Fitting a helical minibinder to a Halorubrum DDE-type protein

An exposed protein surface that mixes aromatic rings with charged side chains poses a double problem. A binder must cover the oily parts without stranding the charges away from water. The target here was such a surface on a DDE-type integrase/transposase/recombinase from Halorubrum, and the binder was a helical protein of 65 residues. All the structures and outcomes described were predicted by computer, and none was measured.

The target sequence, possibly one domain of the protein: MAEIVRFRMESAYLNTRLHGQKFWLYGAVDPQTNEILHVSLYPTVNKQTTRWFLTELHWRYQLDNVEFLVDDADYLGLVLAEDGYRFQIIRHGNRNAIERVFWGIERRTSSFANSFSNVALETAQNWLEAFAVYHNSRQT

The starting binder: QLFDEKINETRDGLKKMADAVAKKYPTKEMIKVVADFKKAIDSDNYSEKIHVKYMEKIIELMDRN

The predicted pose of the binder on its target:
């Protein structure tokens, strides 16, 4: 009997107010350690961006024994169901840990939102990956 | 993806990101930290510990504002 490992996966709107360019943040977090497993930015959210994020996760982790914990966003649950992943939709009470991670990312990204509104998505993605390494180093 | 493998693929991207941070927070302290970070990114001994050290300084300076 394989042991089930749980990943909390969420997408969130990450808006810079000054230029109106929209970014959506996908993140996967280990709910026990609060470590960021993977983060990516996309200019939109739909089934295709959800599949691409799962592909990036699969490059990094074995997903056969993973159960995803997701909110009720339609594209997350639909793709997980269609593609045969284990998942569970989580209501508000169990969302606080990943929301704090995403808020920390958003707060610090918003601190230089003018700079990000004038830079390529690649630069914003590089910030997120650099931040994730720093964040994880503090989760002891 | 291992830190060492990823960093070899993104050194220019990290330096461009650091420049964007210094442009947004153009204090003497941040300009110095970003300059030192960019030198560290280019060094042969760049490591996760060095990365975290500079990210911590950058984030501390961001949080003062």
């Amino acid at each position: 009997m394989a042991e089930i490992v749980r990943f909390r996966m969420e997408s969130a709107y990450l808006n810079t107010r000054l230029h109106g360019q929209k970014f959506w943040l996908y993140g996967a977090v280990d709910p026990q350690t609060n470590e960021i497993l993977h983060v990516s930015l996309y200019p939109t959210v739909n089934k295709q961006t959800t599949r691409w994020f799962l592909t990036e996760l699969h490059w990094r982790y074995q997903l056969d024994n993973v159960e995803f914990l997701v909110d009720d966003a339609d594209y997350l649950g639909l793709v997980l169901a269609e593609d045969g992943y284990r998942f569970q939709i989580i209501r508000h009470g169990n969302r606080n840990a990943i929301e704090r991670v995403f808020w920390g990312i958003e707060r610090r990204t918003s601190s230089f939102a003018n700079s990000f509104s004038n830079v390529a998505l690649e630069t914003a993605q590089n910030w997120l990956e650099a931040f994730a390494v720093y964040h994880n180093s503090r989760q002891t | 993806q291992l830190f060492d493998e990823k960093i070899n693929e993104t050194r220019d991207g990290l330096k461009k990101m650091a420049d964007a941070v210094a442009k947004k927070y153009p204090t003497k302290e941040m300009i110095k930290v970003v300059a030192d970070f960019k030198k560290a990114i280019d060094s042969d001994n760049y490591s996760e510990k060095i990365h975290v050290k500079y990210m911590e300084k950058i984030i501390e300076l961001m949080d003062r504002n």

At the outset, the binder's first and third helices lay against the target. Binder Met17, Met55, Ile59 and Met62 gathered around target Trp127, while binder Lys6, Glu56 and Asp63 formed salt bridges. Each round made substitutions in the best binder so far, called the parent.

Round 1 put valine in place of Met17 and asparagine in place of Asp63, and predicted binding was much weaker. Met17 had rested on target Trp127, and Asp63 had paired with target Arg107 and Arg108. Valine has less reach and asparagine has no charge, so either could have mattered, but the variant had no reliable pose to inspect.

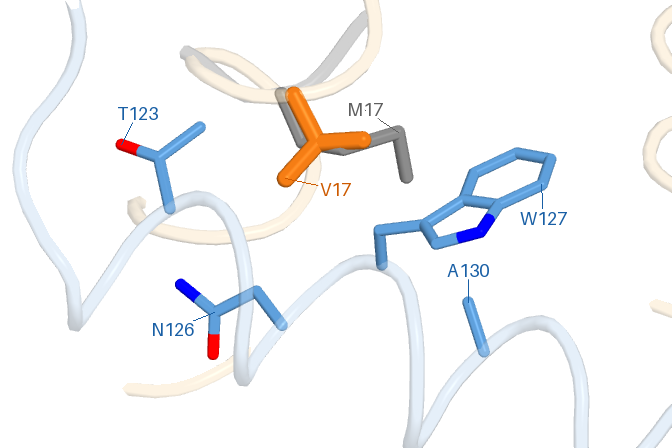
Valine in place of Met17, overlaid on the parent's pose near target Thr123, Asn126, Trp127 and Ala130, with the old side chain gray, the new one orange and the target blue. In every panel, a dashed line is a polar contact in that particular model; only those that persist from model to model count as bonds in the text.

Round 2 introduced glutamate in place of Lys23, arginine in place of Lys24 and phenylalanine in place of Met62. Computed binding went down. Position 23 stayed clear of the target, while Arg24 gained a hydrogen bond to the backbone of target Ser111 but lost Phe112. Phe62 lay on that phenylalanine, giving up methionine's contacts with target Arg108 and Trp127. The rigid ring may have fitted less well than the flexible chain.

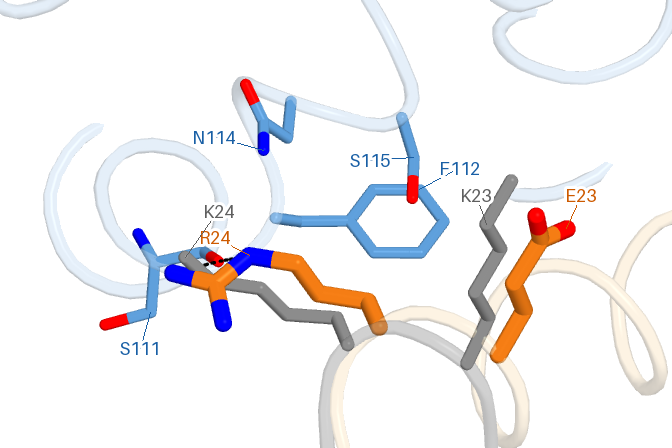
Arginine in place of Lys24 and glutamate in place of Lys23, with target Ser111, Phe112, Asn114 and Ser115.

With alanine in place of Thr10 and glutamine in place of Asp63, round 3 was predicted to bind far worse. No dependable pose emerged. Thr10 had lacked a steady partner, so suspicion fell on losing the charge opposite target Arg107 and Arg108, though that change was not tested alone.

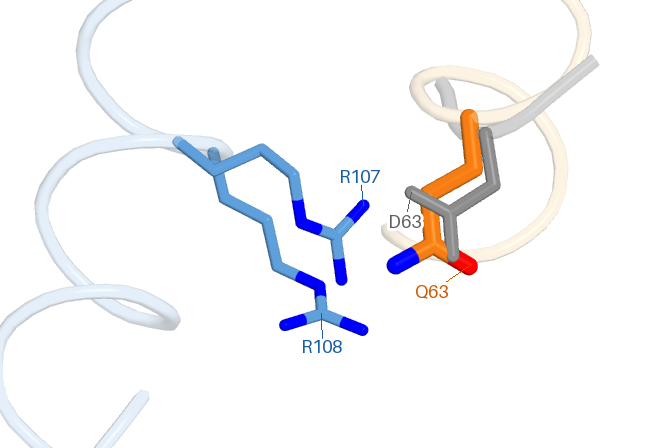
Glutamine in place of Asp63, overlaid on the parent's pose beside target Arg107 and Arg108.

In round 4, threonine in place of Ser47 and lysine in place of Glu48 were predicted to diminish binding greatly. The variant could not be placed with confidence. Ser47 had occupied a loop without steady target contact, and Glu48 had leaned on target Val133. That nonpolar contact did not readily explain why reversing the charge should be costly.

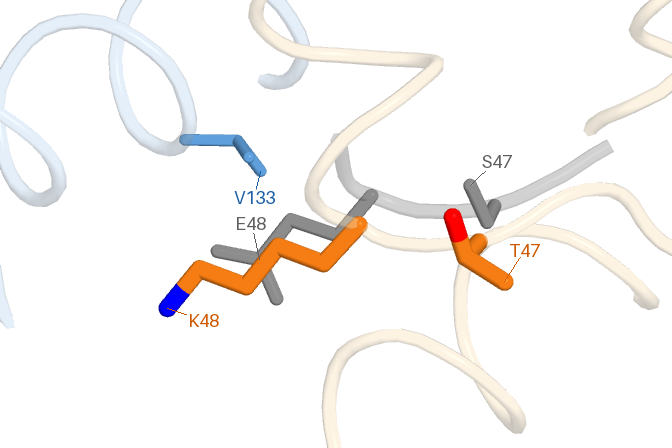
Lysine in place of Glu48 and threonine in place of Ser47, with target Val133.

Round 5 combined lysine in place of Gln1, alanine in place of Val52 and glutamate in place of Asp63. Computed binding fell sharply, and the pose was uncertain. Gln1 had made no steady contact, but Val52 had covered target Tyr134 and Ser137, which alanine might be too small to do. Glutamate kept the charge at 63, so either its extra length or the accompanying substitutions presumably caused the loss.

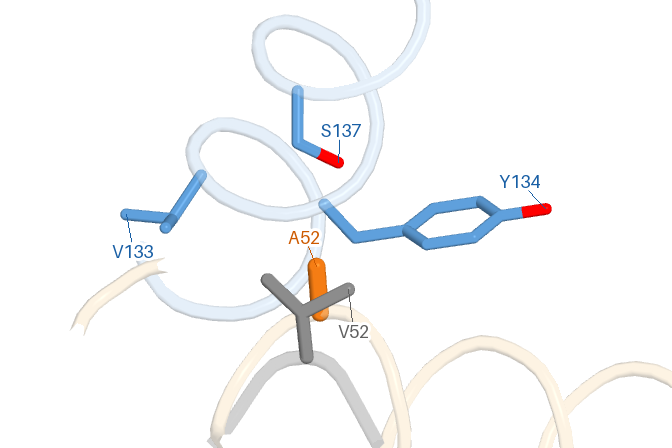
Alanine in place of Val52, with target Val133, Tyr134 and Ser137.

For round 6, valine in place of Tyr25 and asparagine in place of Glu56 gave much weaker predicted binding. Tyr25 had touched target Ser111 from a loop, while Glu56 had lain along target Tyr134 and paired with Arg138. Asparagine is shorter and cannot form that salt bridge, a plausible cost, although no trustworthy pose was available.

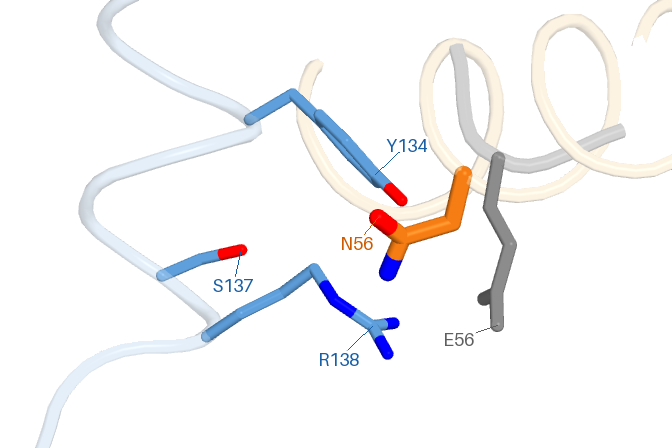
Asparagine in place of Glu56, with target Tyr134, Ser137 and Arg138.

Round 7 put arginine in place of Glu5 and leucine in place of Lys6, and predicted binding was stronger. In the first helix, Leu6 exchanged lysine's salt bridge with target Glu129 for packing against Glu129 and Ala130. Position 5, previously without a steady partner, now lay against target Arg60 despite their like charges. The added packing may have outweighed both the electrostatic costs and a loosened contact between binder Lys24 and target Ser111. This variant became the parent.

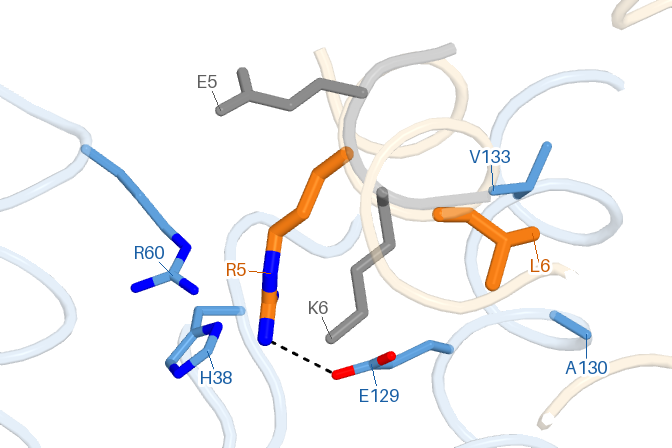
Leucine in place of Lys6 and arginine in place of Glu5, with target His38, Arg60, Glu129, Ala130 and Val133.

Round 8, with alanine in place of Leu2 and leucine in place of Ile58, was predicted to bind worse. Leu2 had sat against target Ala132, whereas alanine only grazed Val133, and position 58 lost its faint contact with target Trp127. Binder Lys24 gained packing on target Phe116, and Tyr25 a hydrogen bond to Ser111, but these apparently did not repay the lost nonpolar contact.

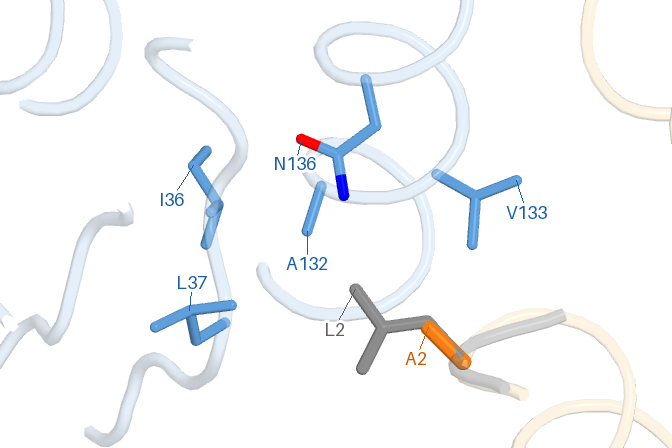
Alanine in place of Leu2, with target Ile36, Leu37, Ala132, Val133 and Asn136.

In round 9, tyrosine in place of Arg5 and methionine in place of Glu48 sent computed binding steeply down. Tyr5 only brushed target Arg60 and Glu129, and Met48 scarcely reached target Val133. Both original residues had packed more closely, suggesting that greater hydrophobicity was of little use without a good fit.

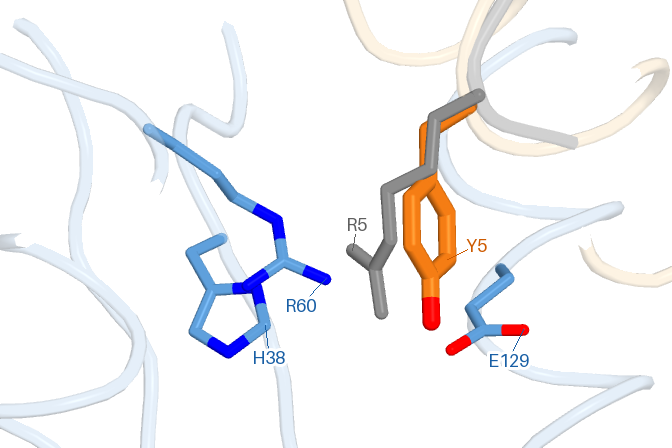
Tyrosine in place of Arg5, with target His38, Arg60 and Glu129.

Round 10 brought glycine in place of Arg5, lysine in place of Leu6 and proline in place of Lys28. Predicted binding was weaker. Gly5 lost target Arg60, Lys6 only skimmed target Glu129 and Val133, and position 28 in the second helix remained out of contact. The first helix seemed to shift, as Leu2 and Phe3 lost their packing and Ile7, Asn8 and Glu9 met the target instead. Glycine and proline can also destabilize helices.

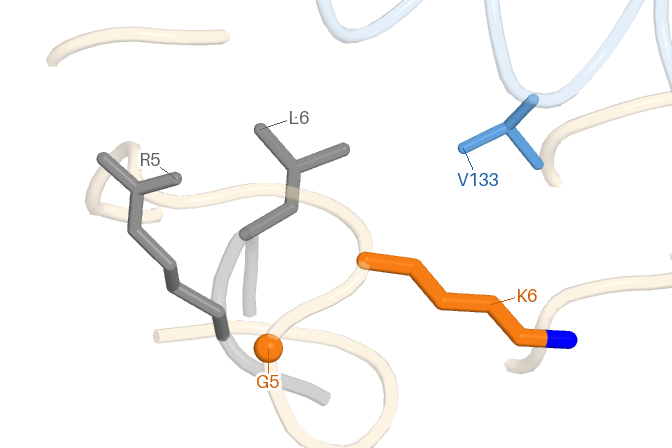
Lysine in place of Leu6 and glycine in place of Arg5, with the old binder overlaid on the new pose near target Val133.

Glutamine in place of Phe3, leucine in place of Lys24 and asparagine in place of His51 made up round 11, which was predicted to bind much worse. Its pose was unresolved. Lys24 had been marginal, but Phe3 and His51 had both covered target Val133, and His51 had hydrogen-bonded to the backbone of target Ala130. Removing both rings probably left this patch poorly covered.

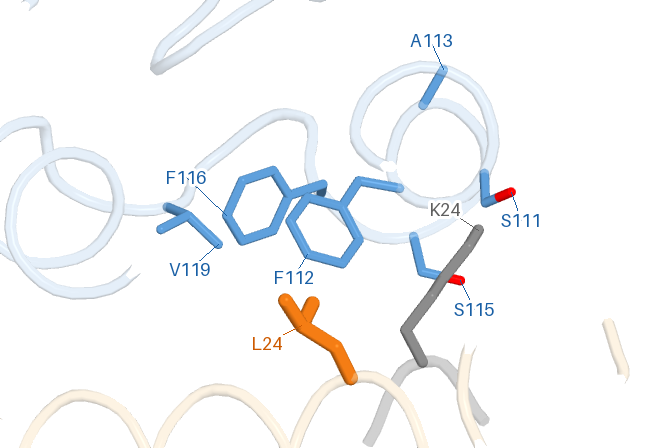
Leucine in place of Lys24, with target Ser111, Phe112, Ala113, Ser115, Phe116 and Val119.

In round 12, tyrosine in place of Thr10, phenylalanine in place of Leu14 and arginine in place of Lys16 were predicted to boost binding. Thr10 and Leu14 had hardly reached the target. Tyr10 now lay on target Glu129 and hydrogen-bonded to it and Arg60, while Phe14 covered target Asn126, Glu129 and Ala130. Arg16 formed a salt bridge with target Glu122, where lysine had found no steady partner.

Nearby, binder Leu2 moved from target Ala132 to Arg60 and Tyr61, and Arg5 left its like-charged neighbor to hydrogen-bond to the backbone of target Trp59. The larger side chains seemed to bridge a gap along the first helix, though their separate contributions were unknown. This variant became the parent.

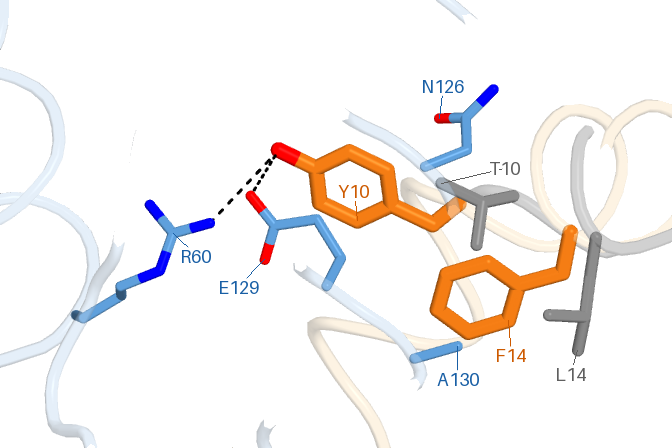
Tyrosine in place of Thr10 and phenylalanine in place of Leu14, with target Arg60, Asn126, Glu129 and Ala130.

Round 13 placed threonine at Ser47 and glutamate in place of Lys49, and computed binding was essentially unchanged. Neither position had steady target contact before or after, and the parent was kept. The tolerance of Thr47 here suggested that Lys48 had been the trouble in round 4, albeit in a different parent.

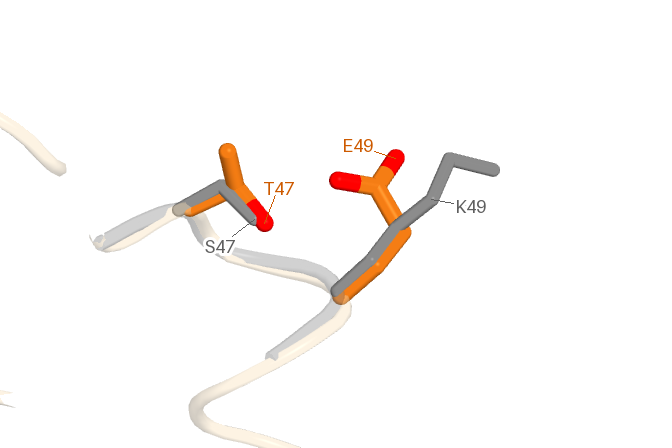
Threonine in place of Ser47 and glutamate in place of Lys49, with no target residue near enough to draw.

Round 14 carried leucine in place of Phe14, aspartate in place of Glu56 and methionine in place of Ile59. Predicted binding was far weaker. Leu14 only grazed target Asn126 and Ala130, and the shorter Asp56 hydrogen-bonded to target Tyr134 but lost the bridge to Arg138. Met59 kept isoleucine's aromatic partners and added target Arg108, making it a less obvious cause. Binder Leu2 and Arg5 also slipped back to their earlier contacts.

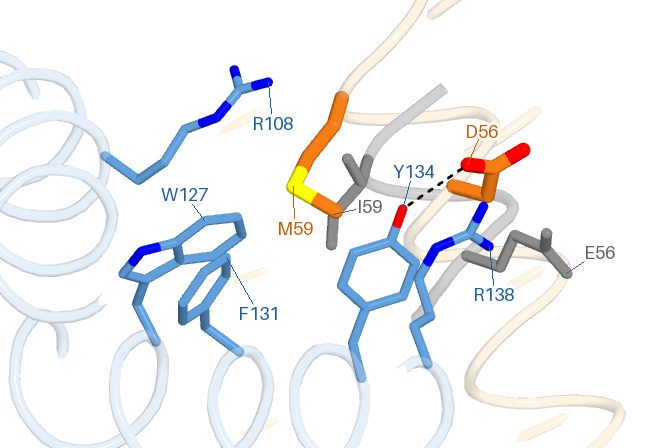
Methionine in place of Ile59 and aspartate in place of Glu56, with target Arg108, Trp127, Phe131, Tyr134 and Arg138.

With histidine in place of Glu48 and glutamine in place of Met55, computed binding dropped greatly in round 15. No reliable pose was found. Glu48 had rested on target Val133, and Met55 among target Trp127, Ala130 and Tyr134. A polar amide would probably be costly to bury there, though every other variant at position 48 had also fared badly.

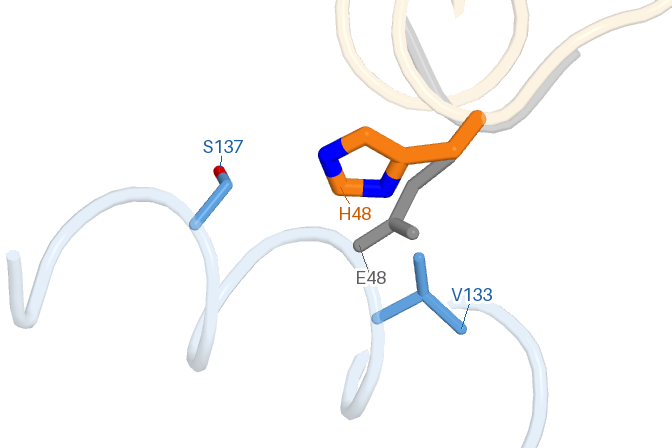
Histidine in place of Glu48, overlaid on the parent's pose beside target Val133 and Ser137.

Round 16 used glutamate in place of Arg5, leucine in place of Phe14 and glutamine in place of Asn65, and was predicted to bind far worse. Glu5 gained a salt bridge with target Arg60, but both it and binder Glu9 lost target Trp59. Leu14 again made only faint contact, Leu2 returned to target Ala132, and position 65 stayed free. The new charge pair apparently could not offset the lost packing.

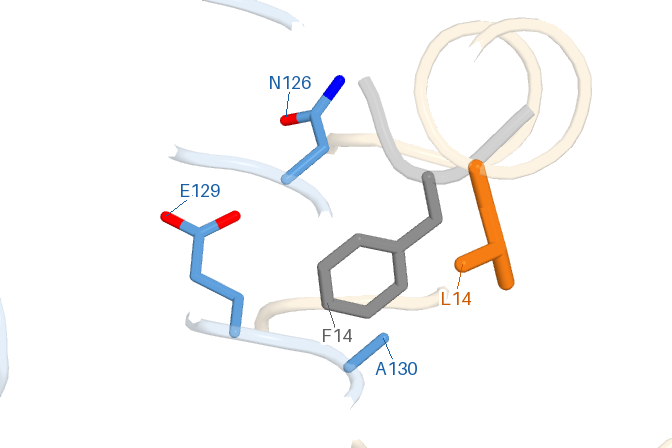
Leucine in place of Phe14, with target Asn126, Glu129 and Ala130.

In round 17, aspartate in place of Arg5 and phenylalanine in place of Met17 were predicted to diminish binding severely. Phe17 kept target Asn126 and Trp127, exchanging Thr123 for Phe112 and Ala130. Asp5 had no steady partner, and binder Leu2 and Glu9 lost their hold on the target's Trp59 to Tyr61 stretch. That release may have been the cost, but either substitution could have caused it.

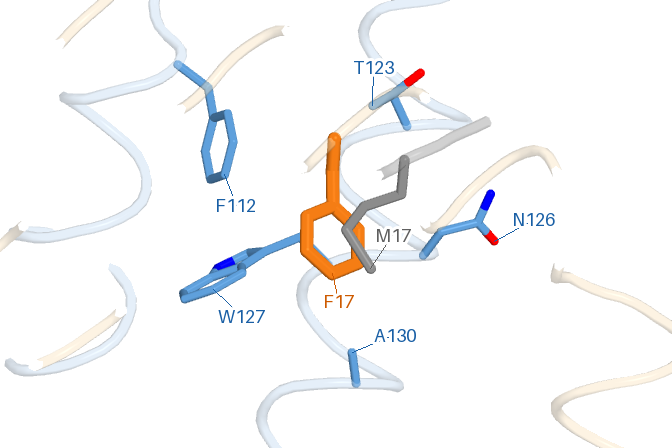
Phenylalanine in place of Met17, with target Phe112, Thr123, Asn126, Trp127 and Ala130.

Round 18 joined glutamate in place of Arg5, aspartate in place of Glu56 and leucine in place of Ile59. Computed binding went far down, with no credible pose. The original residues had engaged target Trp59, Arg138 and the Trp127, Phe131 and Tyr134 cluster, respectively. Glu5 and Asp56 had both appeared in earlier losses, so leucine's different branching could not be singled out.

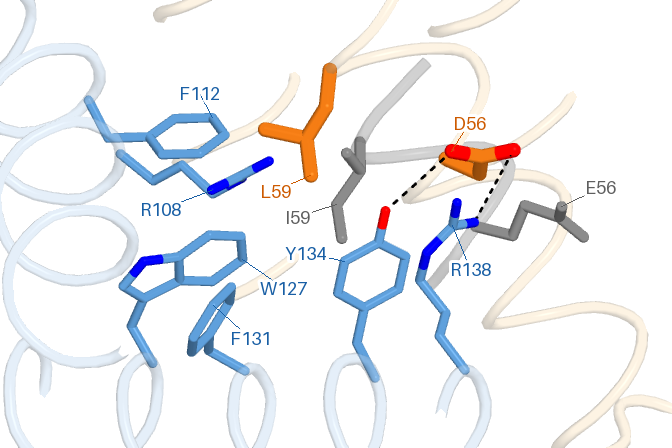
Leucine in place of Ile59 and aspartate in place of Glu56, with target Arg108, Phe112, Trp127, Phe131, Tyr134 and Arg138.

The best design was that of round 12, which carried Arg5, Leu6, Tyr10, Phe14 and Arg16. Its interface was modelled with confidence, and its predicted binding was far stronger than the starting binder's.

The final sequence: QLFDRLINEYRDGFKRMADAVAKKYPTKEMIKVVADFKKAIDSDNYSEKIHVKYMEKIIELMDRN

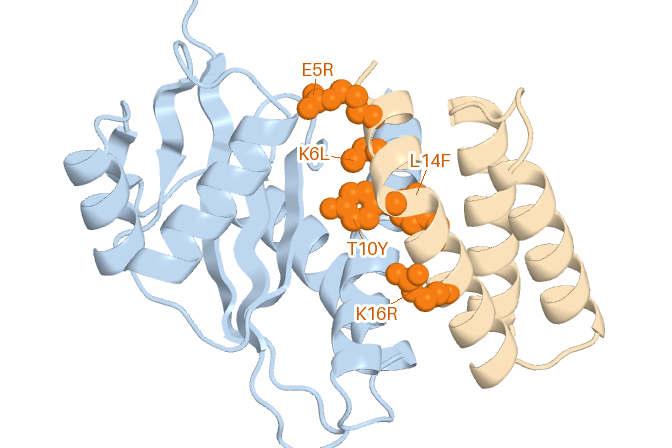
The whole final complex, with the target pale blue, the binder pale orange and the side chains that differ from the start as orange spheres.

The predictions favored a nonpolar center, with binder Met17, Val52, Met55, Ile59 and Met62 covering the target's aromatic patch of Phe112, Trp127, Phe131 and Tyr134, and the rings of Phe3 and His51 on target Val133. Along the first helix they favored side chains with reach: a hydrogen-bonding aromatic at 10 for target Arg60 and Glu129, phenylalanine at 14 over target Asn126 and Ala130, and leucines at 2 and 6 with arginine at 5 against the target's Trp59 to Tyr61 stretch. At the rim, the favored design paired Arg16, Glu56 and Asp63 with target Glu122, Arg138 and Arg108, and retained Glu48.

Because substitutions always came in groups, these preferences remained inferences. The predictions argued against shrinking the nonpolar contacts or making them polar, altering the acids at 48, 56 and 63, and giving up packing for an extra salt bridge. Positions 47 and 49, clear of the target, appeared to tolerate change.